# Shaping a minibinder against NsrR

The target is NsrR, a bacterial helix-turn-helix transcriptional repressor.

Target sequence: MRLTSFTDYGLRVLMRLAGAPERAFSTTDLAAEFGVSRHHLAKVVSVLAAAGLLETRRGGGGGAMLARPAETIRIGDVVALLESDQAVVECFAPGGHGCTLMPGCRLKSRLAHAEAAFIADLNRSTLADCTYRPDTV

The starting design is an 83-residue minibinder: GEEDDENSWVVNWRLRGRPYRIRLPKRGSRSELKLGLKVARFHRSQMSLYIEQAKSKKDKRNFKRAFRRFSRIIRLLERKLAQ

Computed backbone of the complex, before any changes:
């Protein structure tokens, strides 16, 4: 399974904020640190804020901070939140109309189980286990 | 809940003494409702963690209440998206 760039950047934002939980970060500063476009990162930040994972400051000094302690945020849950509804196979696609073996398809059931196991395995870790501090040796 | 309005549900909880609030859409475009569903599922899963970690019966009860509220909202959003 390959994670989207949207999820990758979302995880990076969260890891950076978790490494400095009392500091507010602007989207401009984060984009510069990650070497990505400000526009792309702004969409990621918007979703994280809507999900209540970031606190955003109003006014000219805007920025984002982690909204809750990093040890209370499971990694697999973040991945599930940020990933698109893209299905592993056609049967899981929105609508599901391409699968001629429904109902009772054993492959669909096994793929759903494997996807759940992937998320469950990631949930053995919290954001606190994956913090990023640029000045840490 | 108490802060629900025509357009949204509100779920509140406290975690380590801090209040948290999430507003979820009752109405909107299909994409807005899909995001709301993902957010509701995320928080319900987080409540399971918080229930497991809770150190007092009061905190555990509060997280269980939030869990049930997210579960109800998820069912409502799933029905709306099923058309």

The site spans the target's helical residues around Ala51, Thr72 and Asp77, a loop containing Arg68, and nearby strand and loop residues. The binder faces it with its first helix, two strands and the loop between them.

All structures are computed, and every effect on binding is a judgment from a predicted interface, not a measurement. Each round alters the baseline, the best design so far.

## Round 1: What does changing the binder's Phe42 to Tyr do?

Result: The change is predicted to be deleterious and is dropped. From the first helix, Phe42 rests against the target's Leu53, Asp77, Val78 and Leu81. Tyrosine loses the Val78 contact, and backbone hydrogen bonds to the target's Ala67 and Glu83 disappear elsewhere. This largely greasy patch probably has little room or use for a hydroxyl.

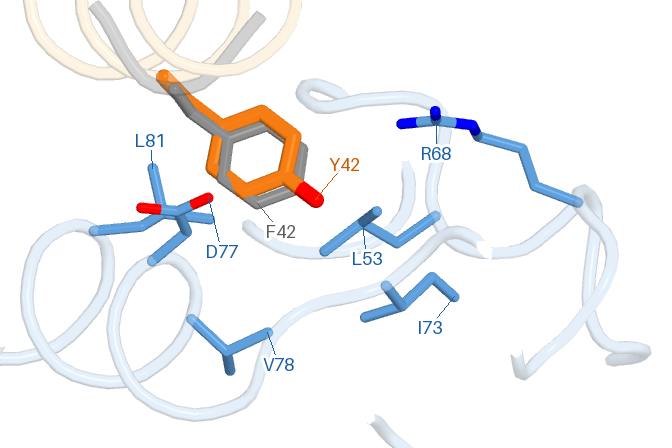
Phe42 to Tyr near the target's Leu53, Asp77, Val78 and Leu81, with the old side chain gray, the new one orange and target residues blue. Only one of the repeated predictions is pictured each time, with dashes for its possible hydrogen bonds; only those that persist from model to model count as bonds in the text.

## Round 2: How does the binder fare with Leu49 to Val?

Result: The variant is expected to be a weaker binder, so the baseline stays. Leu49, in the first helix, lies against the target's Thr72 and Arg74. Valine reaches only Arg74, and the binder's Ser45 loses its backbone hydrogen bond to that arginine. The shorter side chain likely covers too little of this surface.

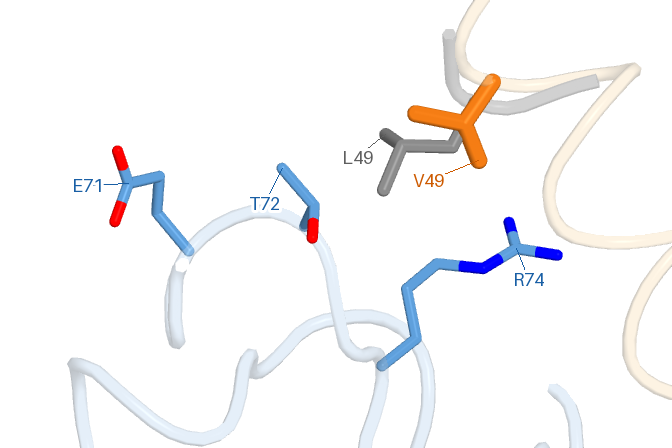
Leu49 to Val beside the target's Glu71, Thr72 and Arg74.

## Round 3: What follows from Tyr20 to Met and Gln46 to Phe?

Result: The pair is predicted to be strongly deleterious and is discarded. The binder's Tyr20, on the second strand, normally leans on the target's Arg68 and hydrogen bonds to the Ala67 backbone. Gln46, in the first helix, bonds to the target's Asp77. Neither replacement can make those side-chain hydrogen bonds, but the variant cannot be placed reliably on the target, so the cause is uncertain.

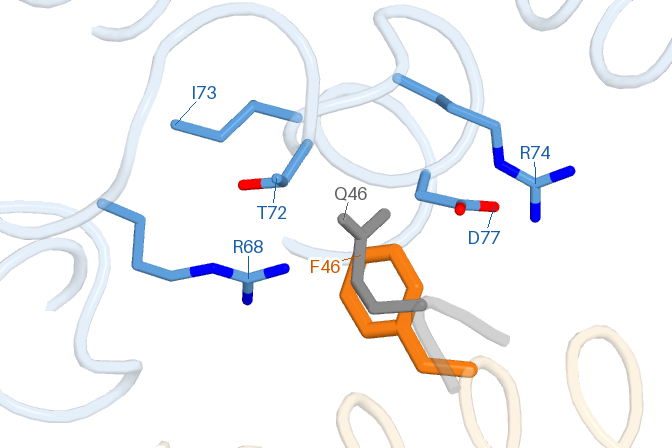
Gln46 to Phe near the target's Arg68, Thr72, Arg74 and Asp77.

## Round 4: What do Leu35 to Phe and His43 to Asn do together?

Result: This design is expected to be a stronger binder and becomes the baseline. Both positions lie in the binder's first helix. Leu35 only grazes the target's Val47, whereas phenylalanine settles against Val47 and Ala50. Asn43 keeps histidine's hydrogen bond to the target's Ala51 backbone and adds one to Arg68, a bridge that suits an amide able to both donate and accept. Meanwhile, the binder's Trp13 gains contact with Arg68, and its Gln46 trades the Asp77 bond for the Thr72 backbone. Either change could account for the gain.

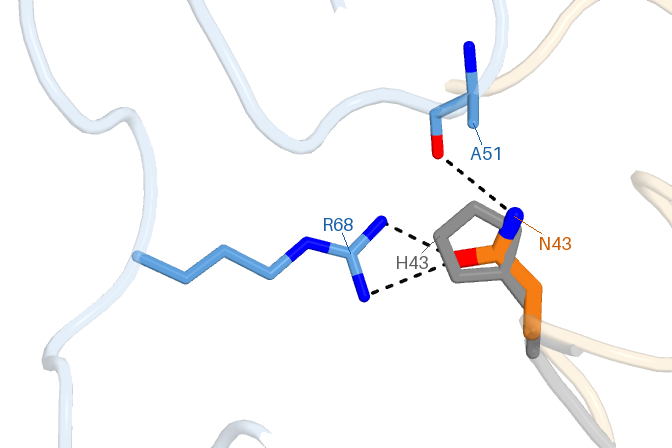
His43 to Asn with the target's Ala51 and Arg68.

## Round 5: What is the effect of Tyr20 to Phe with Asn43 to Met?

Result: A much weaker binder is expected, and neither change is kept. The binder's Phe20 still touches the target's Arg68 but lacks the hydroxyl that bonds to Ala67. Met43 merely brushes the target's Ala51 and Arg68, forfeiting asparagine's hydrogen bonds. Leaving these polar partners unmatched is a plausible cause, though each change's share is unknown.

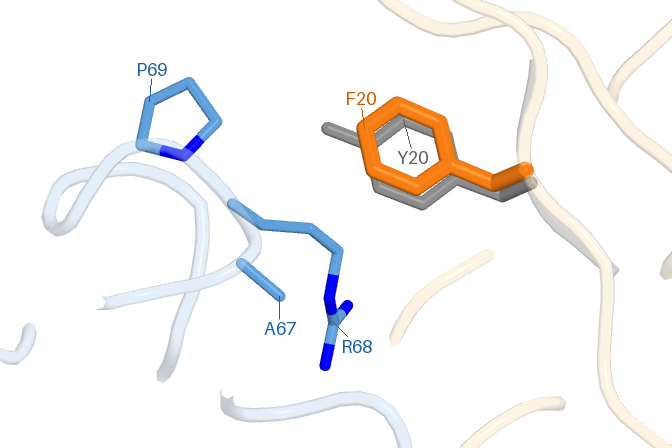
Tyr20 to Phe beside the target's Ala67, Arg68 and Pro69.

## Round 6: What about Tyr20 to Phe with Tyr50 to Phe?

Result: Together they are predicted to be deleterious, and the baseline stands. The binder's Phe20 stays against the target's Arg68, and Phe50, in the first helix, stays against Thr72. The hydrogen bonds from position 20 to the Ala67 backbone and from position 50 to Arg68 are gone. Purely nonpolar rings may suit this polar area poorly, although neither is tested alone.

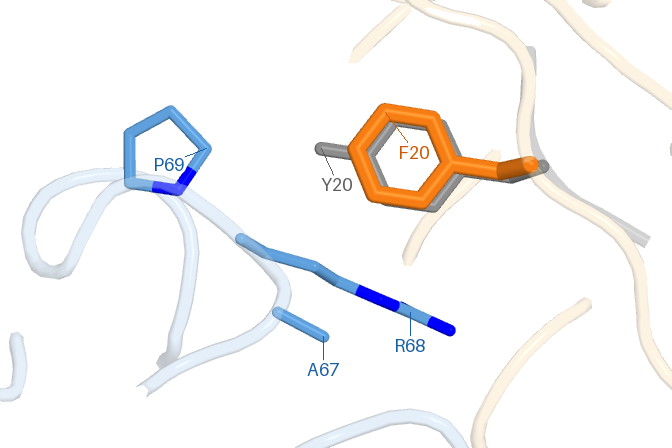
Tyr20 to Phe with the target's Ala67, Arg68 and Pro69.

## Round 7: What does changing the binder's Glu32 to Lys do?

Result: The change is predicted to be neutral and is not adopted. Neither side chain at this first-helix position makes lasting contact with the target, which probably explains why reversing the charge matters so little.

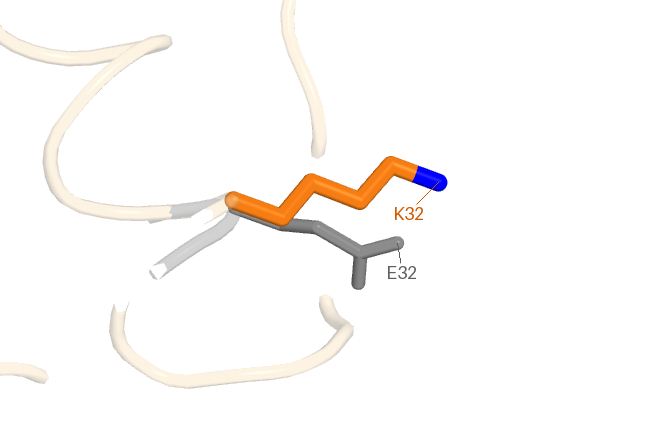
Glu32 to Lys, with no target residue close enough to draw.

## Round 8: How does the binder fare with Trp13 to Asp?

Result: It is expected to be a weaker binder, so tryptophan stays. Trp13, on the first strand, lies against the target's Arg68. Despite its complementary charge, aspartate makes no steady contact. The binder's Leu15 now touches Arg68, but its Tyr20 loses hold of both Ala67 and Arg68. A short acidic side chain may unsettle how the strands meet this loop.

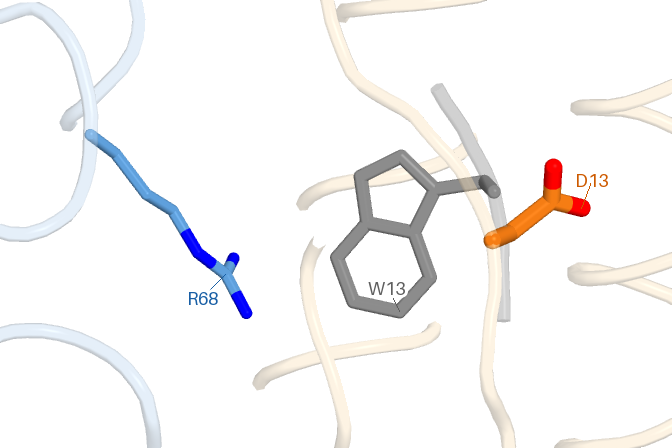
Trp13 to Asp near the target's Arg68.

## Round 9: What follows from Phe42 to Val and Tyr50 to Trp?

Result: The combination is predicted to be strongly deleterious and is set aside. The binder's Val42 touches the target's Asp77 and Leu81 but no longer reaches Leu53 or Val78. Trp50 remains against the target's Thr72 without tyrosine's hydrogen bond to Arg68. An underfilled hydrophobic patch and a bulkier ring at position 50 could both contribute.

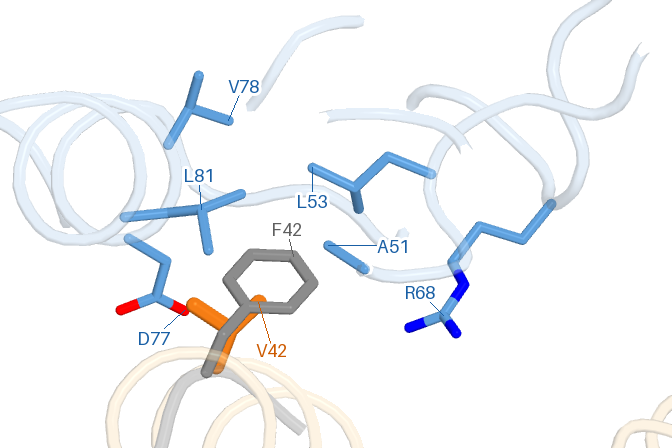
Phe42 to Val near the target's Leu53, Asp77, Val78 and Leu81.

## Round 10: What does changing the binder's Leu49 to Trp do?

Result: The change is predicted to be beneficial and enters the baseline. Tryptophan keeps leucine's contacts with the target's Thr72 and Arg74 and extends to Thr126. The binder's Leu15 and Tyr50 also regain contacts with Thr72. Together with the valine result, this suggests that the surface rewards broad coverage, and flat aromatic rings generally sit well against arginine.

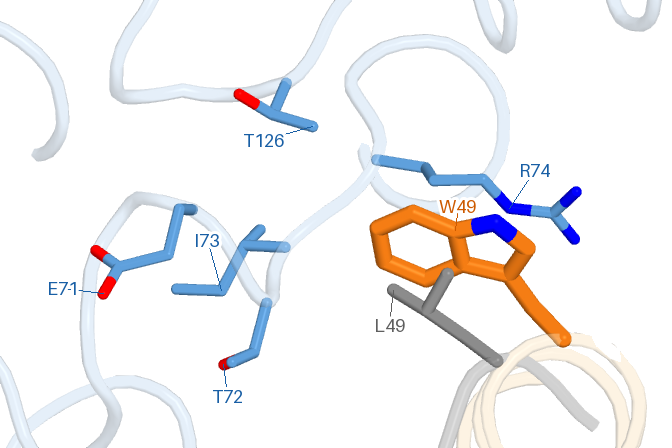
Leu49 to Trp with the target's Thr72, Arg74 and Thr126.

## Round 11: What is the effect of Trp13 to Glu with Gln46 to Tyr?

Result: The variant is expected to be a much weaker binder and is dropped. The binder's Glu13, like aspartate before it, loses contact with the target's Arg68. Gln46 makes only light contacts in this baseline, while Tyr46 presses against the target's Arg68 and Thr72 and hydrogen bonds to Thr72. However, the binder's Tyr20 loses its Ala67 bond and its Trp49 leaves Thr126. The acid may be responsible, as round 8 suggests, but so may crowding by the new ring.

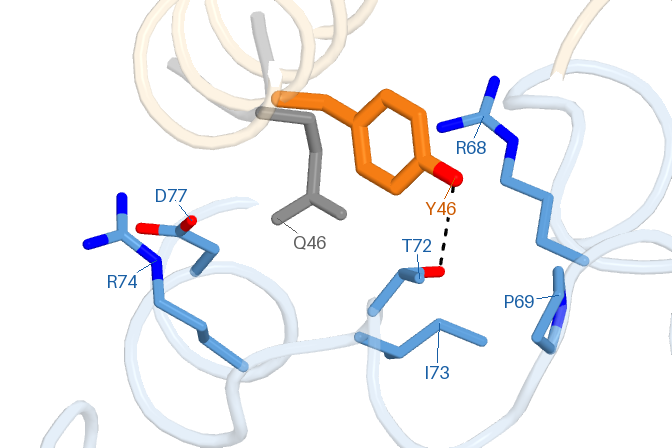
Gln46 to Tyr near the target's Arg68, Thr72, Arg74 and Asp77.

## Round 12: How does the binder fare with Glu78 to Lys?

Result: Predicted binding is about the same, and the baseline is retained. Position 78 is in the binder's second helix, and neither side chain steadily touches the target, so its charge likely has little bearing on the interface.

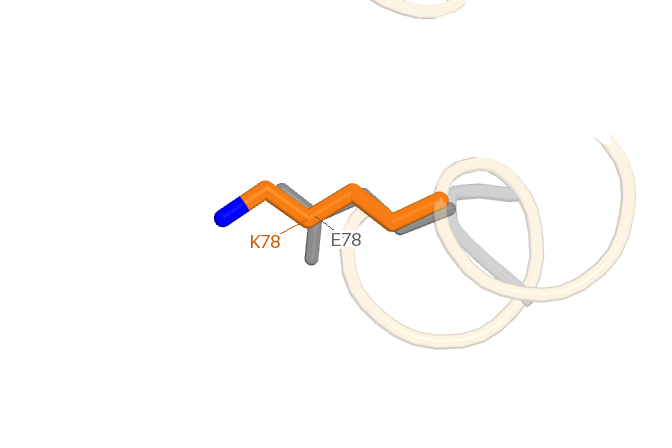
Glu78 to Lys, with no target residue near enough to show.

## Round 13: What do Phe35 to Leu and Trp49 to Tyr do together?

Result: The pair is predicted to be beneficial, and both changes carry forward. The binder's restored Leu35 touches the target's Val47 but not Ala50, which the binder's Val39 now covers. Tyr49 gives up the target's Thr126, keeps Thr72 and Arg74, and adds a hydrogen bond to the Glu71 backbone. A ring with a polar tip plausibly suits this spot, but the gain cannot be assigned to either change.

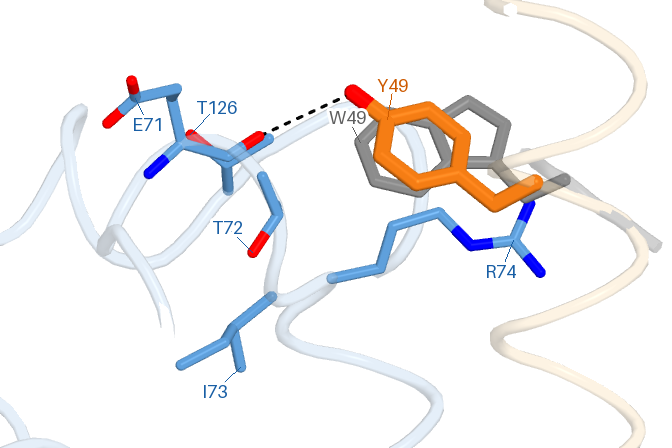
Trp49 to Tyr with the target's Glu71, Thr72, Arg74 and Thr126.

## Round 14: What about Arg16 to Lys with Leu35 to Val?

Result: These changes are predicted to be neutral and are not kept. In the loop between the binder's strands, Lys16 preserves arginine's salt bridge to the target's Glu71 and its contact with Pro69, and also touches Thr72. Val35 falls short of the target's Val47. Either positive side chain seems adequate, and the Val47 contact may be minor, unless the effects cancel.

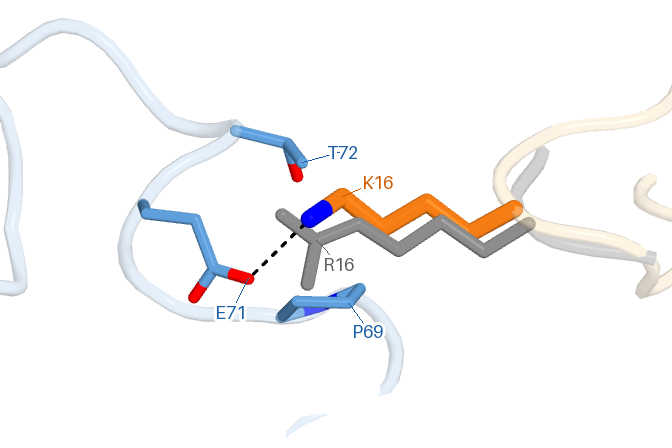
Arg16 to Lys beside the target's Pro69, Glu71 and Thr72.

## Round 15: What follows from Ile22 to Leu and Asn43 to Gln?

Result: Neither a stronger nor a weaker binder is expected, so the baseline stays. On the binder's second strand, both Ile22 and Leu22 only skim the target around Ala51. Gln43 reproduces asparagine's hydrogen bonds to the target's Ala51 backbone and Arg68, suggesting that the amide matters more than its reach. The binder's Leu15 replaces Trp13 against Arg68.

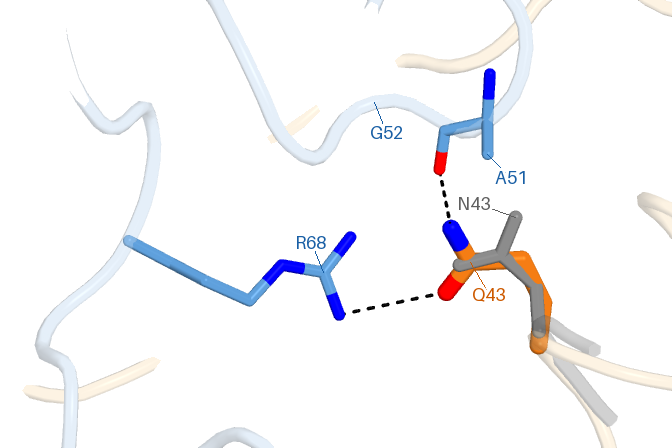
Asn43 to Gln with the target's Ala51, Gly52 and Arg68.

## Round 16: What does changing the binder's Tyr20 to Ser do?

Result: The change is predicted to be neutral and is not adopted. Serine loses both the hydrogen bond to the target's Ala67 and the contact with Arg68, and the binder's Leu15 again takes over from Trp13 at that arginine. Tyr20 thus appears dispensable in this baseline. The earlier setbacks involving it may owe more to the accompanying changes or to nonpolar replacements.

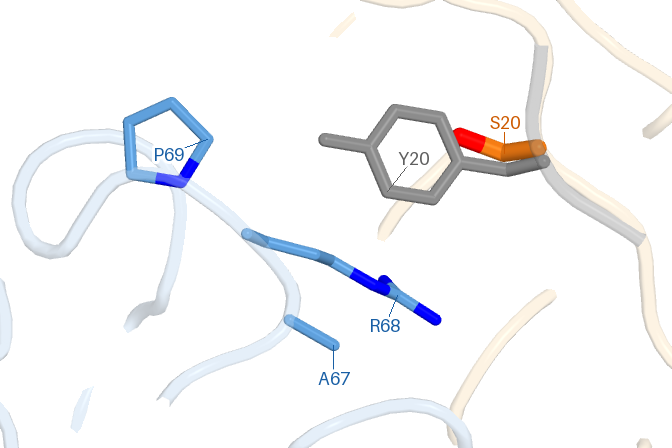
Tyr20 to Ser near the target's Ala67, Arg68 and Pro69.

## Round 17: What is the effect of Tyr49 to Phe with Asn62 to Thr?

Result: The pair is predicted to be neutral, leaving the baseline in place. The binder's Phe49 still covers the target's Thr72 and Arg74 but cannot bond to the Glu71 backbone. Position 62, in the binder's second helix, has no steady target contact either way. The ring at position 49 therefore seems more important than its hydroxyl.

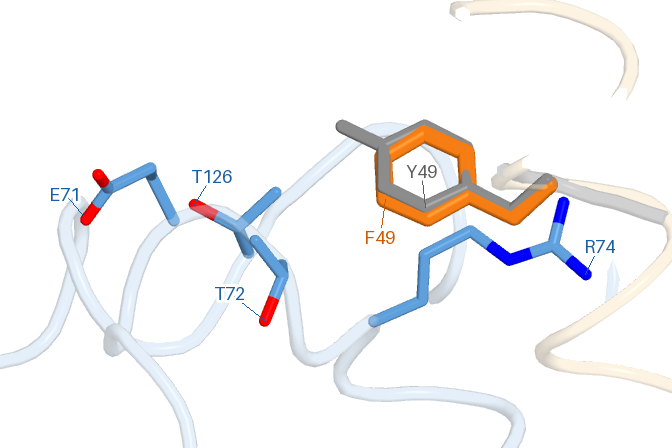
Tyr49 to Phe with the target's Glu71, Thr72 and Arg74.

## Round 18: What do Tyr20 to His and Tyr50 to His do together?

Result: Expected binding strength is essentially unchanged, and the tyrosines stay. The binder's His20 only grazes the target's Ala67 and Arg68. His50 rests on Thr72 but loses the hydrogen bonds to Arg68 and the Thr72 backbone. The contacts do not explain why this is tolerated when paired phenylalanines were not; histidine's polarity or the different baseline may matter.

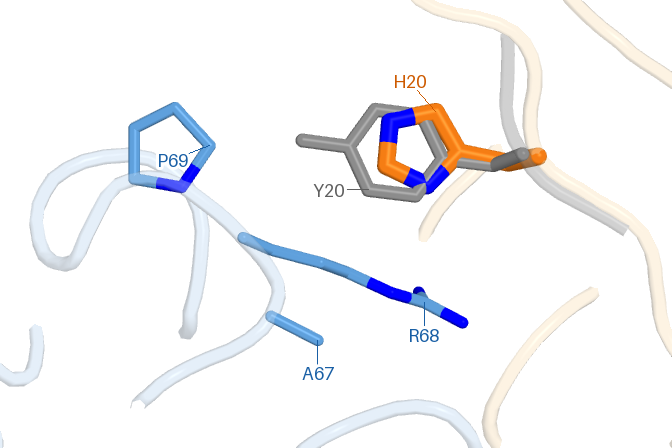
Tyr20 to His beside the target's Ala67, Arg68 and Pro69.

## Round 19: How does the binder fare with Lys34 to Pro?

Result: The change is predicted to be neutral and is not kept. Lys34, in the first helix, only brushes the target's Pro94, and proline makes no steady contact. Proline often disrupts helices, but no clear cost appears at this peripheral position.

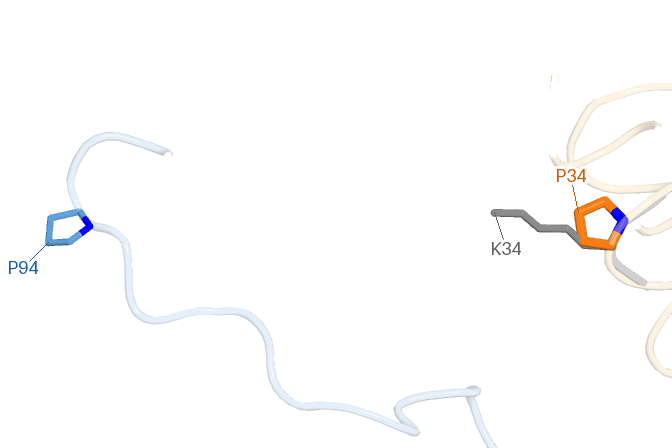
Lys34 to Pro near the target's Pro94.

## The best design

The baseline from round 13 is the best overall: GEEDDENSWVVNWRLRGRPYRIRLPKRGSRSELKLGLKVARFNRSQMSYYIEQAKSKKDKRNFKRAFRRFSRIIRLLERKLAQ

It is expected to be a much stronger binder than the starting design, and its interface is predicted with confidence. Because position 35 returns to leucine, the net changes are just His43 to Asn and Leu49 to Tyr.

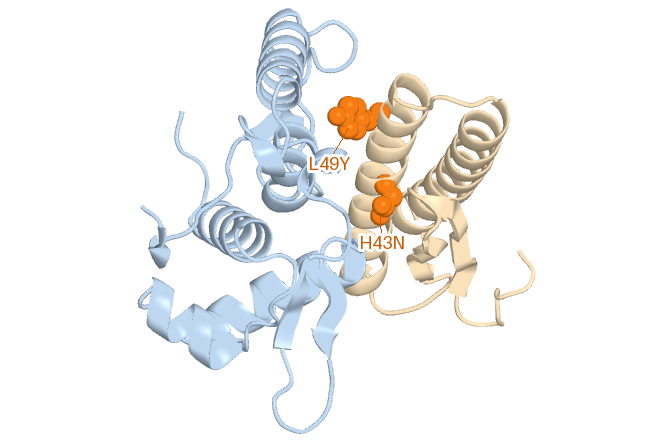
The whole final complex, with the target pale blue, the binder pale orange and side chains that differ from the start as orange spheres.

## What this target wants from a binder

The predictions favor an interface centered on the binder's first helix. They prefer phenylalanine at position 42, filling the patch around the target's Leu53, Val78 and Leu81. Position 49 does best with an aromatic ring across the target's Thr72 and Arg74, and its hydroxyl appears optional. Position 43 suits asparagine or glutamine, bridging the target's Ala51 backbone and Arg68.

Around this core, the favored design keeps Trp13 by the target's Arg68, a positive side chain at position 16 for Glu71, and Tyr50 against Thr72. Its Ser45 bonds to the target's Arg74 and Asp77, while its Arg18 and Lys38 pair with Glu55 and Asp85, though these positions are never varied. Binder position 20 accepts serine or histidine in the later baseline, position 35 seems flexible, and positions 32, 34, 62 and 78 tolerate the changes tried.

The predictions argue against tyrosine at binder position 42, valine at 49 and aspartate at 13. Glutamate at 13, nonpolar replacements at 20, valine at 42, methionine at 43, aromatic rings at 46, and phenylalanine or tryptophan at 50 also warrant caution, although each appears only in a pair of changes predicted to be deleterious.